Side-chain substitutions in a minibinder against an ABM domain-containing protein

The starting design is a helical minibinder of 79 residues that lays its first two helices against a largely helical face of its target, an ABM domain-containing protein.

Target sequence: MTELIVVVATLRPKQGSAEALSALVEQYVPVGQQDEGNLRYALHEAGEGILVMLEQWRDQQALEAHGANPAFTEFSTAAKDLLDGPLEVKVLRPRPLGDTAKGAL

Starting design: SVKERLERAARVLERMFKEGKLKEAASVQMAVLLANIKDPELRAKVIEGHEKAEKGDEKALEKEFKKGTELLEELIKAN

Co-folded model of the target and the binder:
């Protein structure tokens, strides 16, 4: 079992910016998916224009390289003008339990 | 599709421009362009153009935004 990293990133738009944020994120998704060690990079909607990215990375080093990629920096800089507050990131270590298909990502 | 996402981005950017959100629109436009351009020379020109426009006045930024809009239209046609 490798030490996979799961990330939940929540993007809360400023009032009036939800459409712009969505358009920007849609463009970035395939770019983020090309980062070395990315295993999942899946965009979700949480209502009220809030977007949630569910991510899986091979290890911590892959996640750190993603955060240092100029492409991510370009994206995050543009997103900052559209967000209500910071990009909210939770870095998680899986705790697989029970049925593998249901208890692990 | 790529084309549909680019068209949506173009409409959003135009709306932002008409609403007077030029700085924000230029920043988003640069990110959209860079997400879709792989040619290093063209990427460098987009980055350089935006950096120069940020140091100029509002007219310089508007000129850069309009150049980026034309490039975005070319990307749409190519997809």
């Amino acid at each position: 079992m490798t030490e996979l990293i799961v990330v939940v990133a929540t993007l809360r738009p400023k009032q009036g910016s939800a459409e712009a944020l969505s358009a920007l994120v849609e463009q970035y998704v395939p770019v983020g998916q090309q980062d070395e060690g990315n295993l999942r990079y899946a965009l979700h909607e949480a209502g009220e224009g809030i977007l949630v990215m569910l991510e899986q990375w091979r290890d911590q080093q892959a996640l750190e390289a993603h955060g240092a990629n100029p492409a991510f920096t370009e994206f995050s800089t543009a997103a900052k003008d559209l967000l209500d507050g910071p990009l909210e990131v939770k870095v998680l270590r899986p705790r697989p339990l029970g049925d593998t298909a249901k208890g692990a990502l | 599709s790529v084309k549909e996402r680019l068209e949506r981005a173009a409409r959003v950017l135009e709306r932002m421009f008409k609403e007077g959100k030029l700085k924000e629109a230029a920043s988003v436009q640069m990110a959209v362009l860079l997400a879709n351009i792989k040619d290093p020379e063209l990427r460098a020109k987009v980055i350089e153009g935006h950096e120069k426009a940020e140091k100029g006045d509002e007219k310089a930024l508007e000129k850069e935004f309009k150049k980026g809009t034309e490039l975005l239209e070319e990307l749409i046609k190519a997809n």

On binder helix 1, R8 and R15 form salt bridges with target E26 and E19 respectively, while V12 and M16 lie against target A20. On helix 2, V28 meets target L24 and L82, and V32, A35 and N36 gather around target Q27. From helix 3, R43 pairs with target E74. Throughout, residues belong to the binder unless marked as the target's.

All structures here are predicted, and the binding outcomes are computed from them rather than measured. Each step modifies the running best, initially the starting design, and is compared with it.

1. S27Y makes predicted binding weaker. The serine, on helix 2, only brushes target T77, A78 and D81, and the tyrosine keeps marginal contact with just T77 and A78. Although R5 gains a hydrogen bond to target Q27, the ring appears to add bulk without finding a surface to cover. The serine stays.

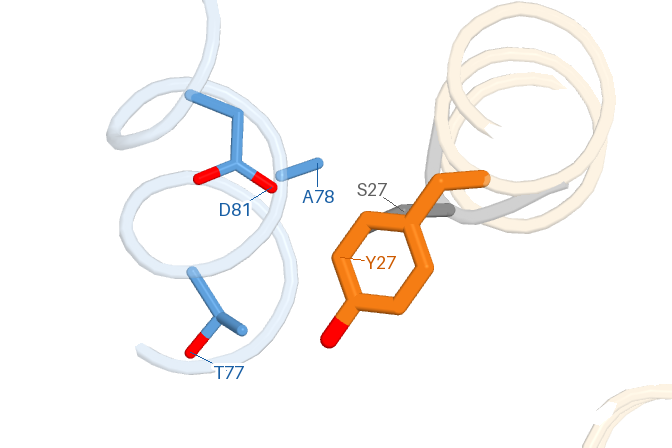
S27Y beside target T77, A78 and D81, with the old side chain in gray, the new one in orange and target residues in blue. The close-ups each come from a single predicted structure, whose polar contacts are dashed; the discussion ignores those that don't recur across predictions.

2. The likely effect of L6A with A35K is that binding gets much weaker. Position 6, on helix 1, grazes target Q27 either way. On helix 2, the lysine extends the alanine's contact with target Q27 to target Y28 and V31, and new hydrogen bonds appear elsewhere. A charge on this largely nonpolar patch may be costly, as may shortening the leucine, but the effects cannot be separated. Both are discarded.

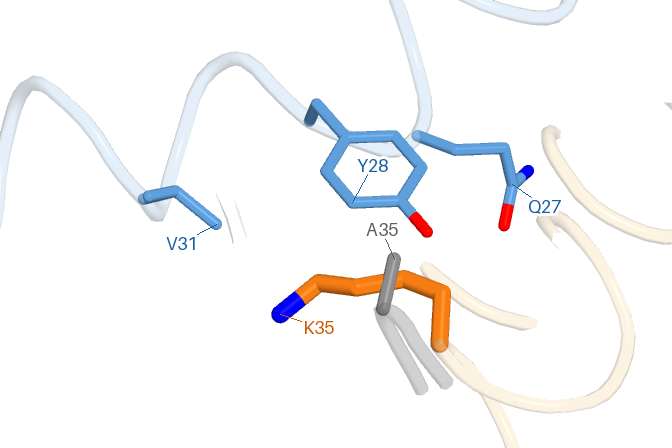
A35K with target Q27, Y28 and V31.

3. Under A35N, predicted affinity for the target goes down. The asparagine retains contact with target Q27 and reaches target V31, while K21 gains a hydrogen bond to the backbone of target G16, and S27 to target D81. These gains may not repay the cost of drawing a polar amide out of water and against a valine. A35 remains.

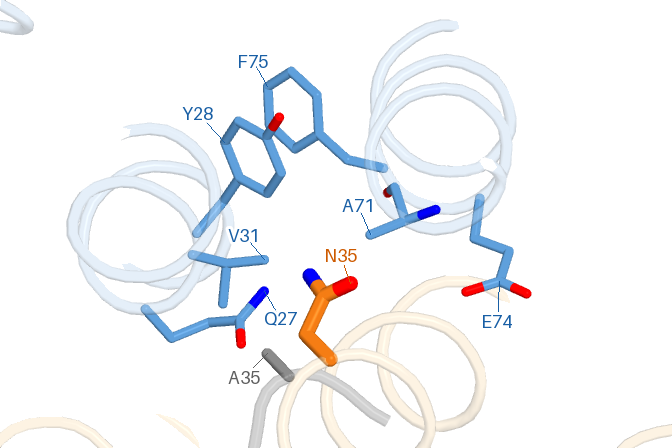
A35N among target Q27, Y28, V31, A71, E74 and F75.

4. Computationally, the binder carrying L34E binds unfavorably compared with the running best. The leucine on helix 2 rests against target E74, and the glutamate does too, bringing negative charges together. The salt bridge from R43 to target E74 also disappears. Repulsion is the probable cause, and the leucine is retained.

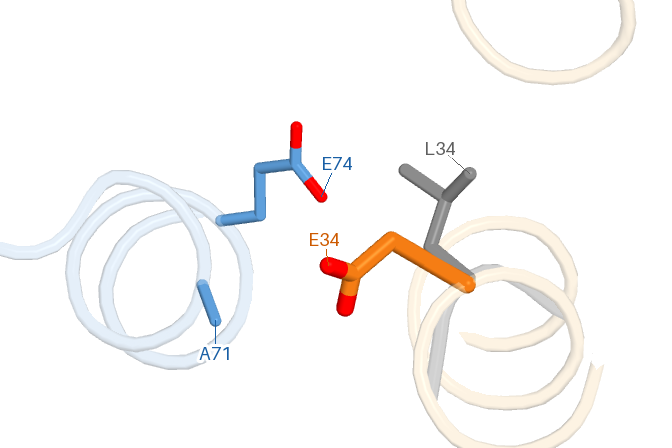
L34E next to target A71 and E74.

5. In the A31S variant, the modelled interaction with the target is preserved. This helix 2 alanine lightly touches target L24, E74 and A78, and the serine also skims target F75. S27 settles against target A78, while R43 loses its salt bridge. Another small residue seems tolerable here, but it brings no advantage and is not adopted.

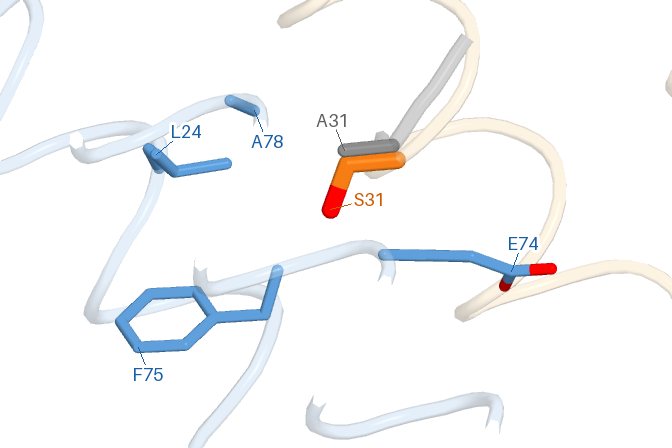
A31S among target L24, E74, F75 and A78.

6. Were the binder to take on R15K and M30K, the expected result would be an improvement in binding. On helix 1, K15 keeps the arginine's salt bridge with target E19. On helix 2, where M30 has no lasting target contact, K30 lies along target E74 and forms a salt bridge with it as R43 lets go. R5 also gains packing and a hydrogen bond with target Q27. The new charge pair is a plausible contributor, though neither substitution is tested alone. Both enter the running best.

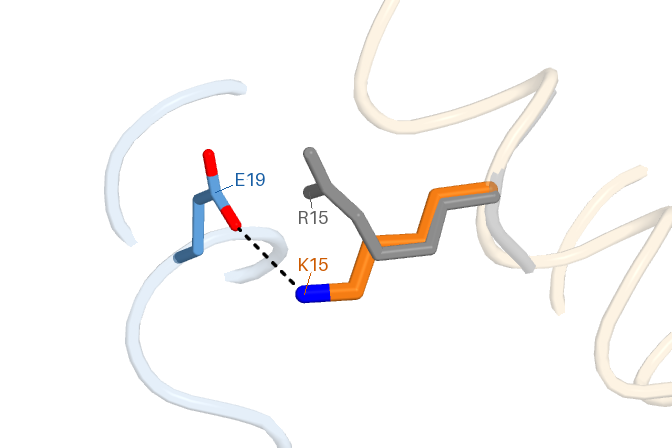
R15K opposite target E19.

7. R5M with V28P makes predicted binding much weaker. Beforehand, R5 on helix 1 engages target E26 and Q27, and V28 sits against target L24 and L82. The variant cannot be placed reliably on the target, so its contacts are unknown. Proline lacks a backbone amide hydrogen and could distort helix 2, but the methionine may share the blame. Neither is kept.

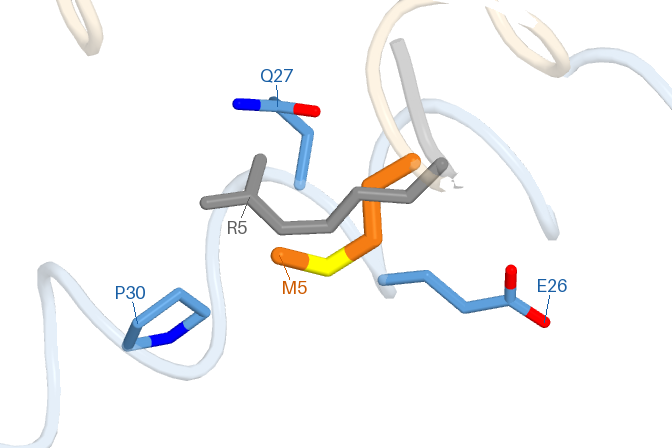
R5M with target E26, Q27 and P30.

8. The likely effect of L6Q and V12L, both on helix 1, is a large fall in affinity. Position 6 still only grazes target Q27. V12 fits against target E19, A20 and A23, whereas the leucine retains only target E19, and R5 loses its recently gained contacts with target Q27. The longer side chain may fit poorly over the alanines, although the glutamine could also disturb the binder's own packing. The pair is dropped.

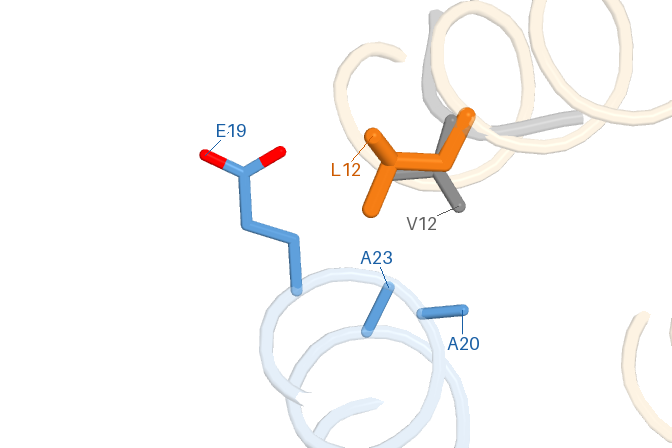
V12L facing target E19, A20 and A23.

9. Under N36Y, computed affinity goes down sharply. Like the asparagine, the tyrosine on helix 2 hydrogen-bonds to target Q27, and it also presses against that residue. However, A35 loses its packing there, and R5 loses both packing and a hydrogen bond. The ring seemingly crowds its neighbors away from the glutamine. N36 stays.

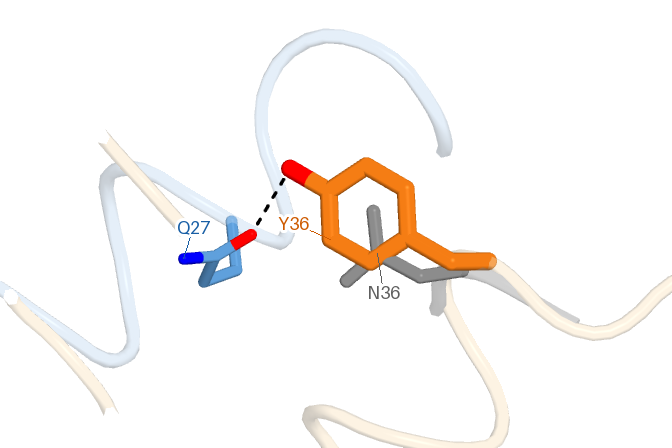
N36Y beside target Q27.

10. Computationally, the binder carrying E24D binds less well than the running best. The glutamate on helix 2 lies against target D81. The shorter aspartate gives up that packing and holds its negative charge close to the same acid, which probably leaves repulsion with little to offset it. The substitution is rejected.

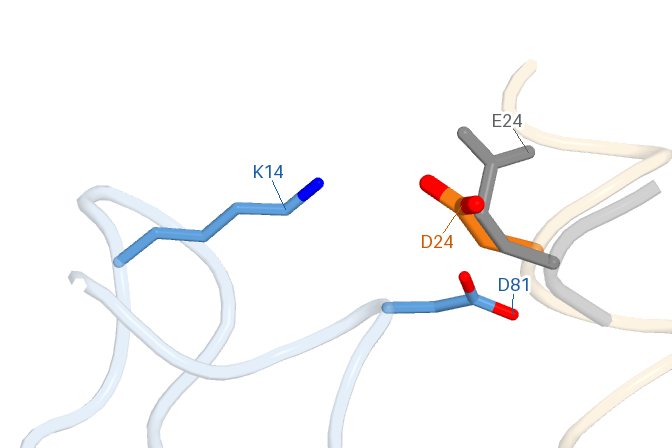
E24D with target K14 and D81.

11. In the E24I variant, the predicted interaction is strengthened. Isoleucine rests against target D81 as the glutamate does, but carries no charge. Together with the aspartate result, this suggests that the site rewards packing without an acidic group. The gain comes even though R5 loses packing and a hydrogen bond at target Q27, and I24 is carried forward.

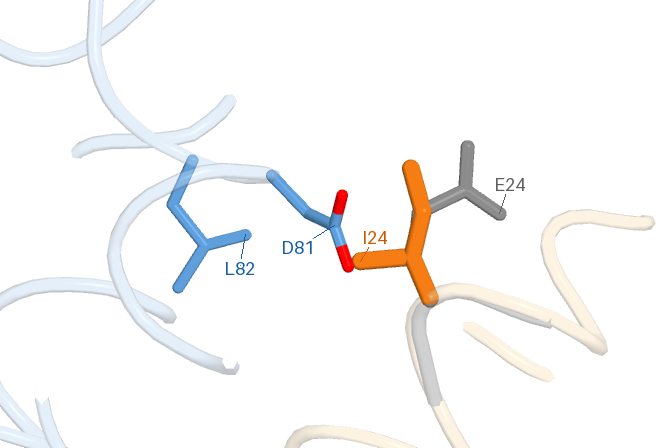
E24I near target D81 and L82.

12. Were the binder to take on R8Y and V32L, the expected result would be a large loss of binding. On helix 1, the tyrosine gives up the salt bridge with target E26, though it contacts target S22, A23 and E26 and hydrogen-bonds to the backbone of target E19. On helix 2, the leucine keeps contact with target Q27 and adds target L24. The lost charge pair or the extra bulk at either site might be responsible. Both are set aside.

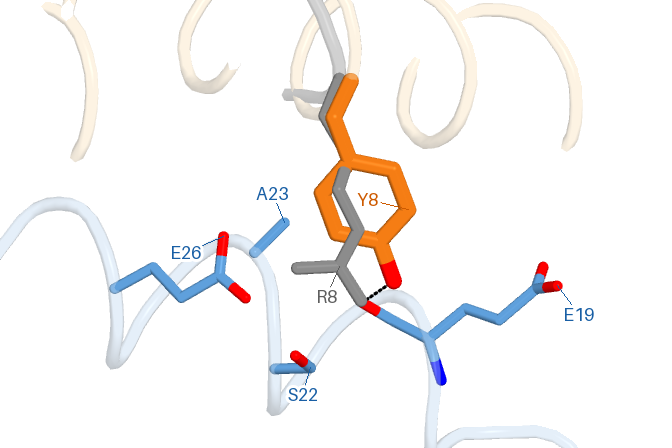
R8Y alongside target E19, S22, A23 and E26.

13. A35V makes modelled binding weaker. The valine, like the alanine, lies against target Q27 only, and V28 loses its contact with target L24. Nonpolar character alone thus appears insufficient: a short, branched side chain may add width near the backbone without reaching new surface. The running best is unchanged.

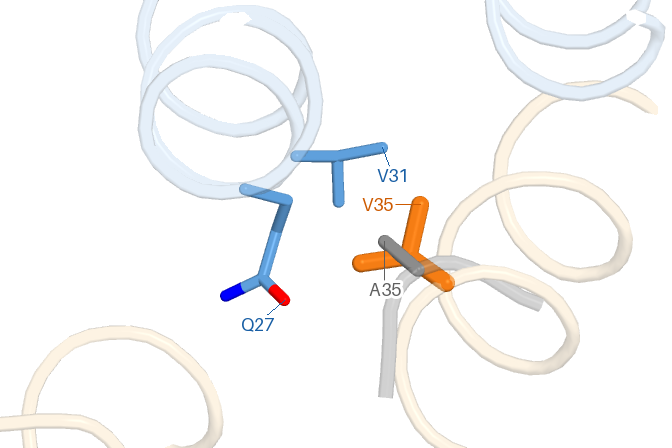
A35V with target Q27 and V31.

14. The likely effect of K30M with E73K is that binding gets weaker. Restoring methionine removes both the packing and the salt bridge at target E74, while position 73, on helix 4, makes no persistent target contact in either form. This agrees with step 6 in pointing to K30, although an indirect effect of the charge reversal cannot be excluded. Neither is adopted.

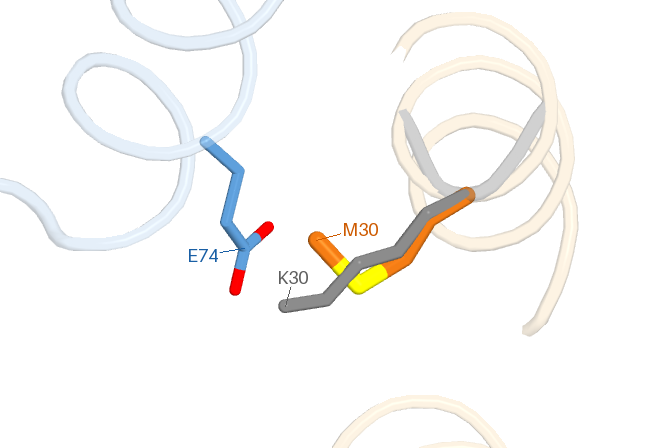
K30M beside target E74.

15. Under E64Q, predicted affinity holds steady. Neither the glutamate nor the glutamine at this helix 4 position is in regular contact with the target, so removing the charge presumably matters little to the interface. E64 is left in place.

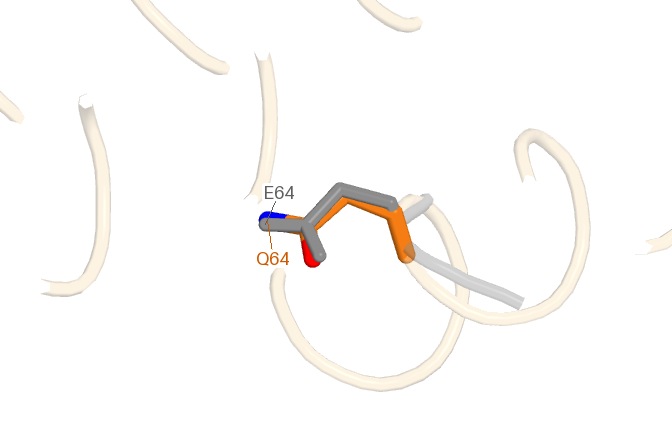
E64Q, with no target residue near enough to be drawn.

16. Computationally, the binder carrying S27R binds comparably to the running best. Arginine replaces the serine's glancing contacts around target E74, T77, A78 and D81 with a salt bridge to target D81. The cost of ordering and desolvating a long side chain may cancel that gain. As with tyrosine, greater size brings no predicted benefit, and S27 stays.

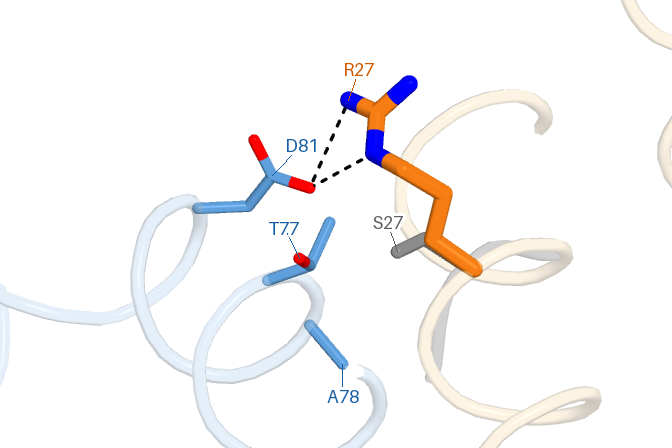
S27R near target T77, A78 and D81.

17. In the A35F variant, the modelled interaction is strengthened. Phenylalanine keeps the alanine's contact with target Q27 and spreads across target Y28, V31 and F75. It appears to combine the reach that valine lacks with a nonpolar surface that asparagine and lysine cannot match, which suits this aromatic and aliphatic patch. F35 joins the running best.

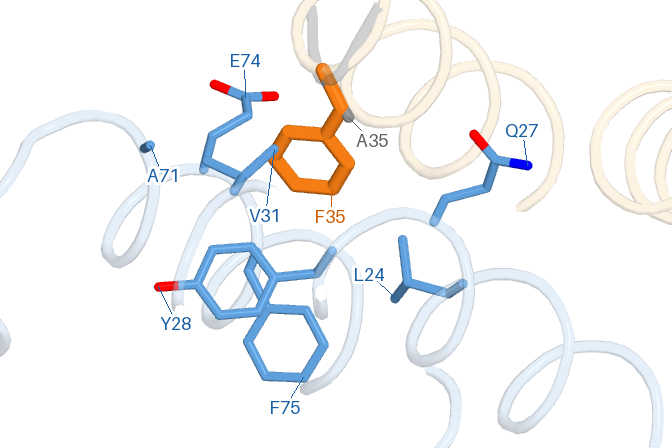
A35F among target L24, Q27, Y28, V31, A71, E74 and F75.

18. Were the binder to take on R8N, the expected result would be essentially no change in binding. The asparagine loses the packing and salt bridge at target E26 and only skims target A23 and E26. Meanwhile R11 pairs with target E19, perhaps compensating. This makes the lost salt bridge alone an unlikely explanation for step 12. R8 is retained.

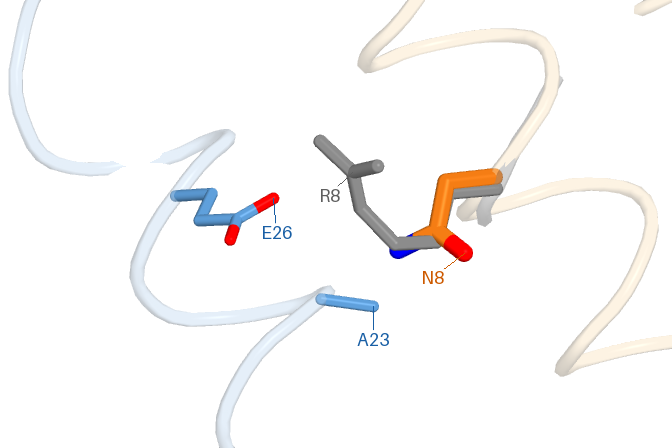
R8N facing target A23 and E26.

19. R5N leaves predicted binding about the same. The asparagine no longer lies against target E26 but preserves the backbone hydrogen bond with target Q27. Arginine therefore seems dispensable here, which shifts suspicion in step 7 toward the proline without clearing the methionine. The substitution is not carried forward.

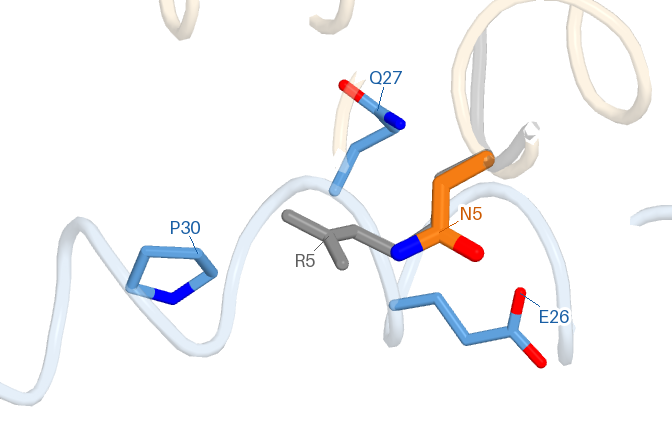
R5N with target E26, Q27 and P30.

The best design overall is that of step 17, carrying R15K, E24I, M30K and A35F. Its interface is modelled with confidence, and it is predicted to bind far better than the starting design.

Final design: SVKERLERAARVLEKMFKEGKLKIAASVQKAVLLFNIKDPELRAKVIEGHEKAEKGDEKALEKEFKKGTELLEELIKAN

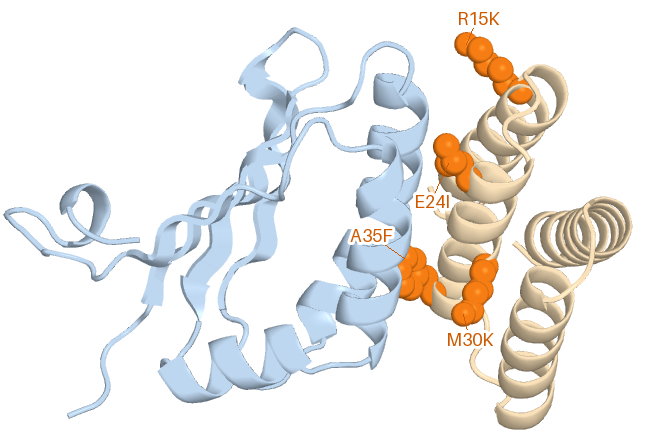
The final complex, with the target in pale blue, the binder in pale orange and side chains that differ from the start as orange spheres.

The predictions favor a binder that covers this target's nonpolar patches and meets its acids with positive or uncharged side chains. The clearest preferences are on helix 2: a large nonpolar ring at position 35 for target Y28, V31 and F75, and an aliphatic residue at 24 beside target D81. Lysine at 30, paired with target E74, also appears favorable, and a basic residue at 15 maintains the bridge to target E19. Compact N36 is worth keeping at target Q27, as are the valines at 12, 28 and 32 and the leucine at 6, although the evidence for the valines and leucine comes only from paired substitutions. Positions 5 and 8 each tolerate asparagine.

The predictions disfavor acids at 24 and 34, tyrosine at 27 or 36, and asparagine or valine at 35. Less certainly, they also argue against lysine at 35 and proline within helix 2. Added contacts seem to help only when their chemistry suits the surface they reach.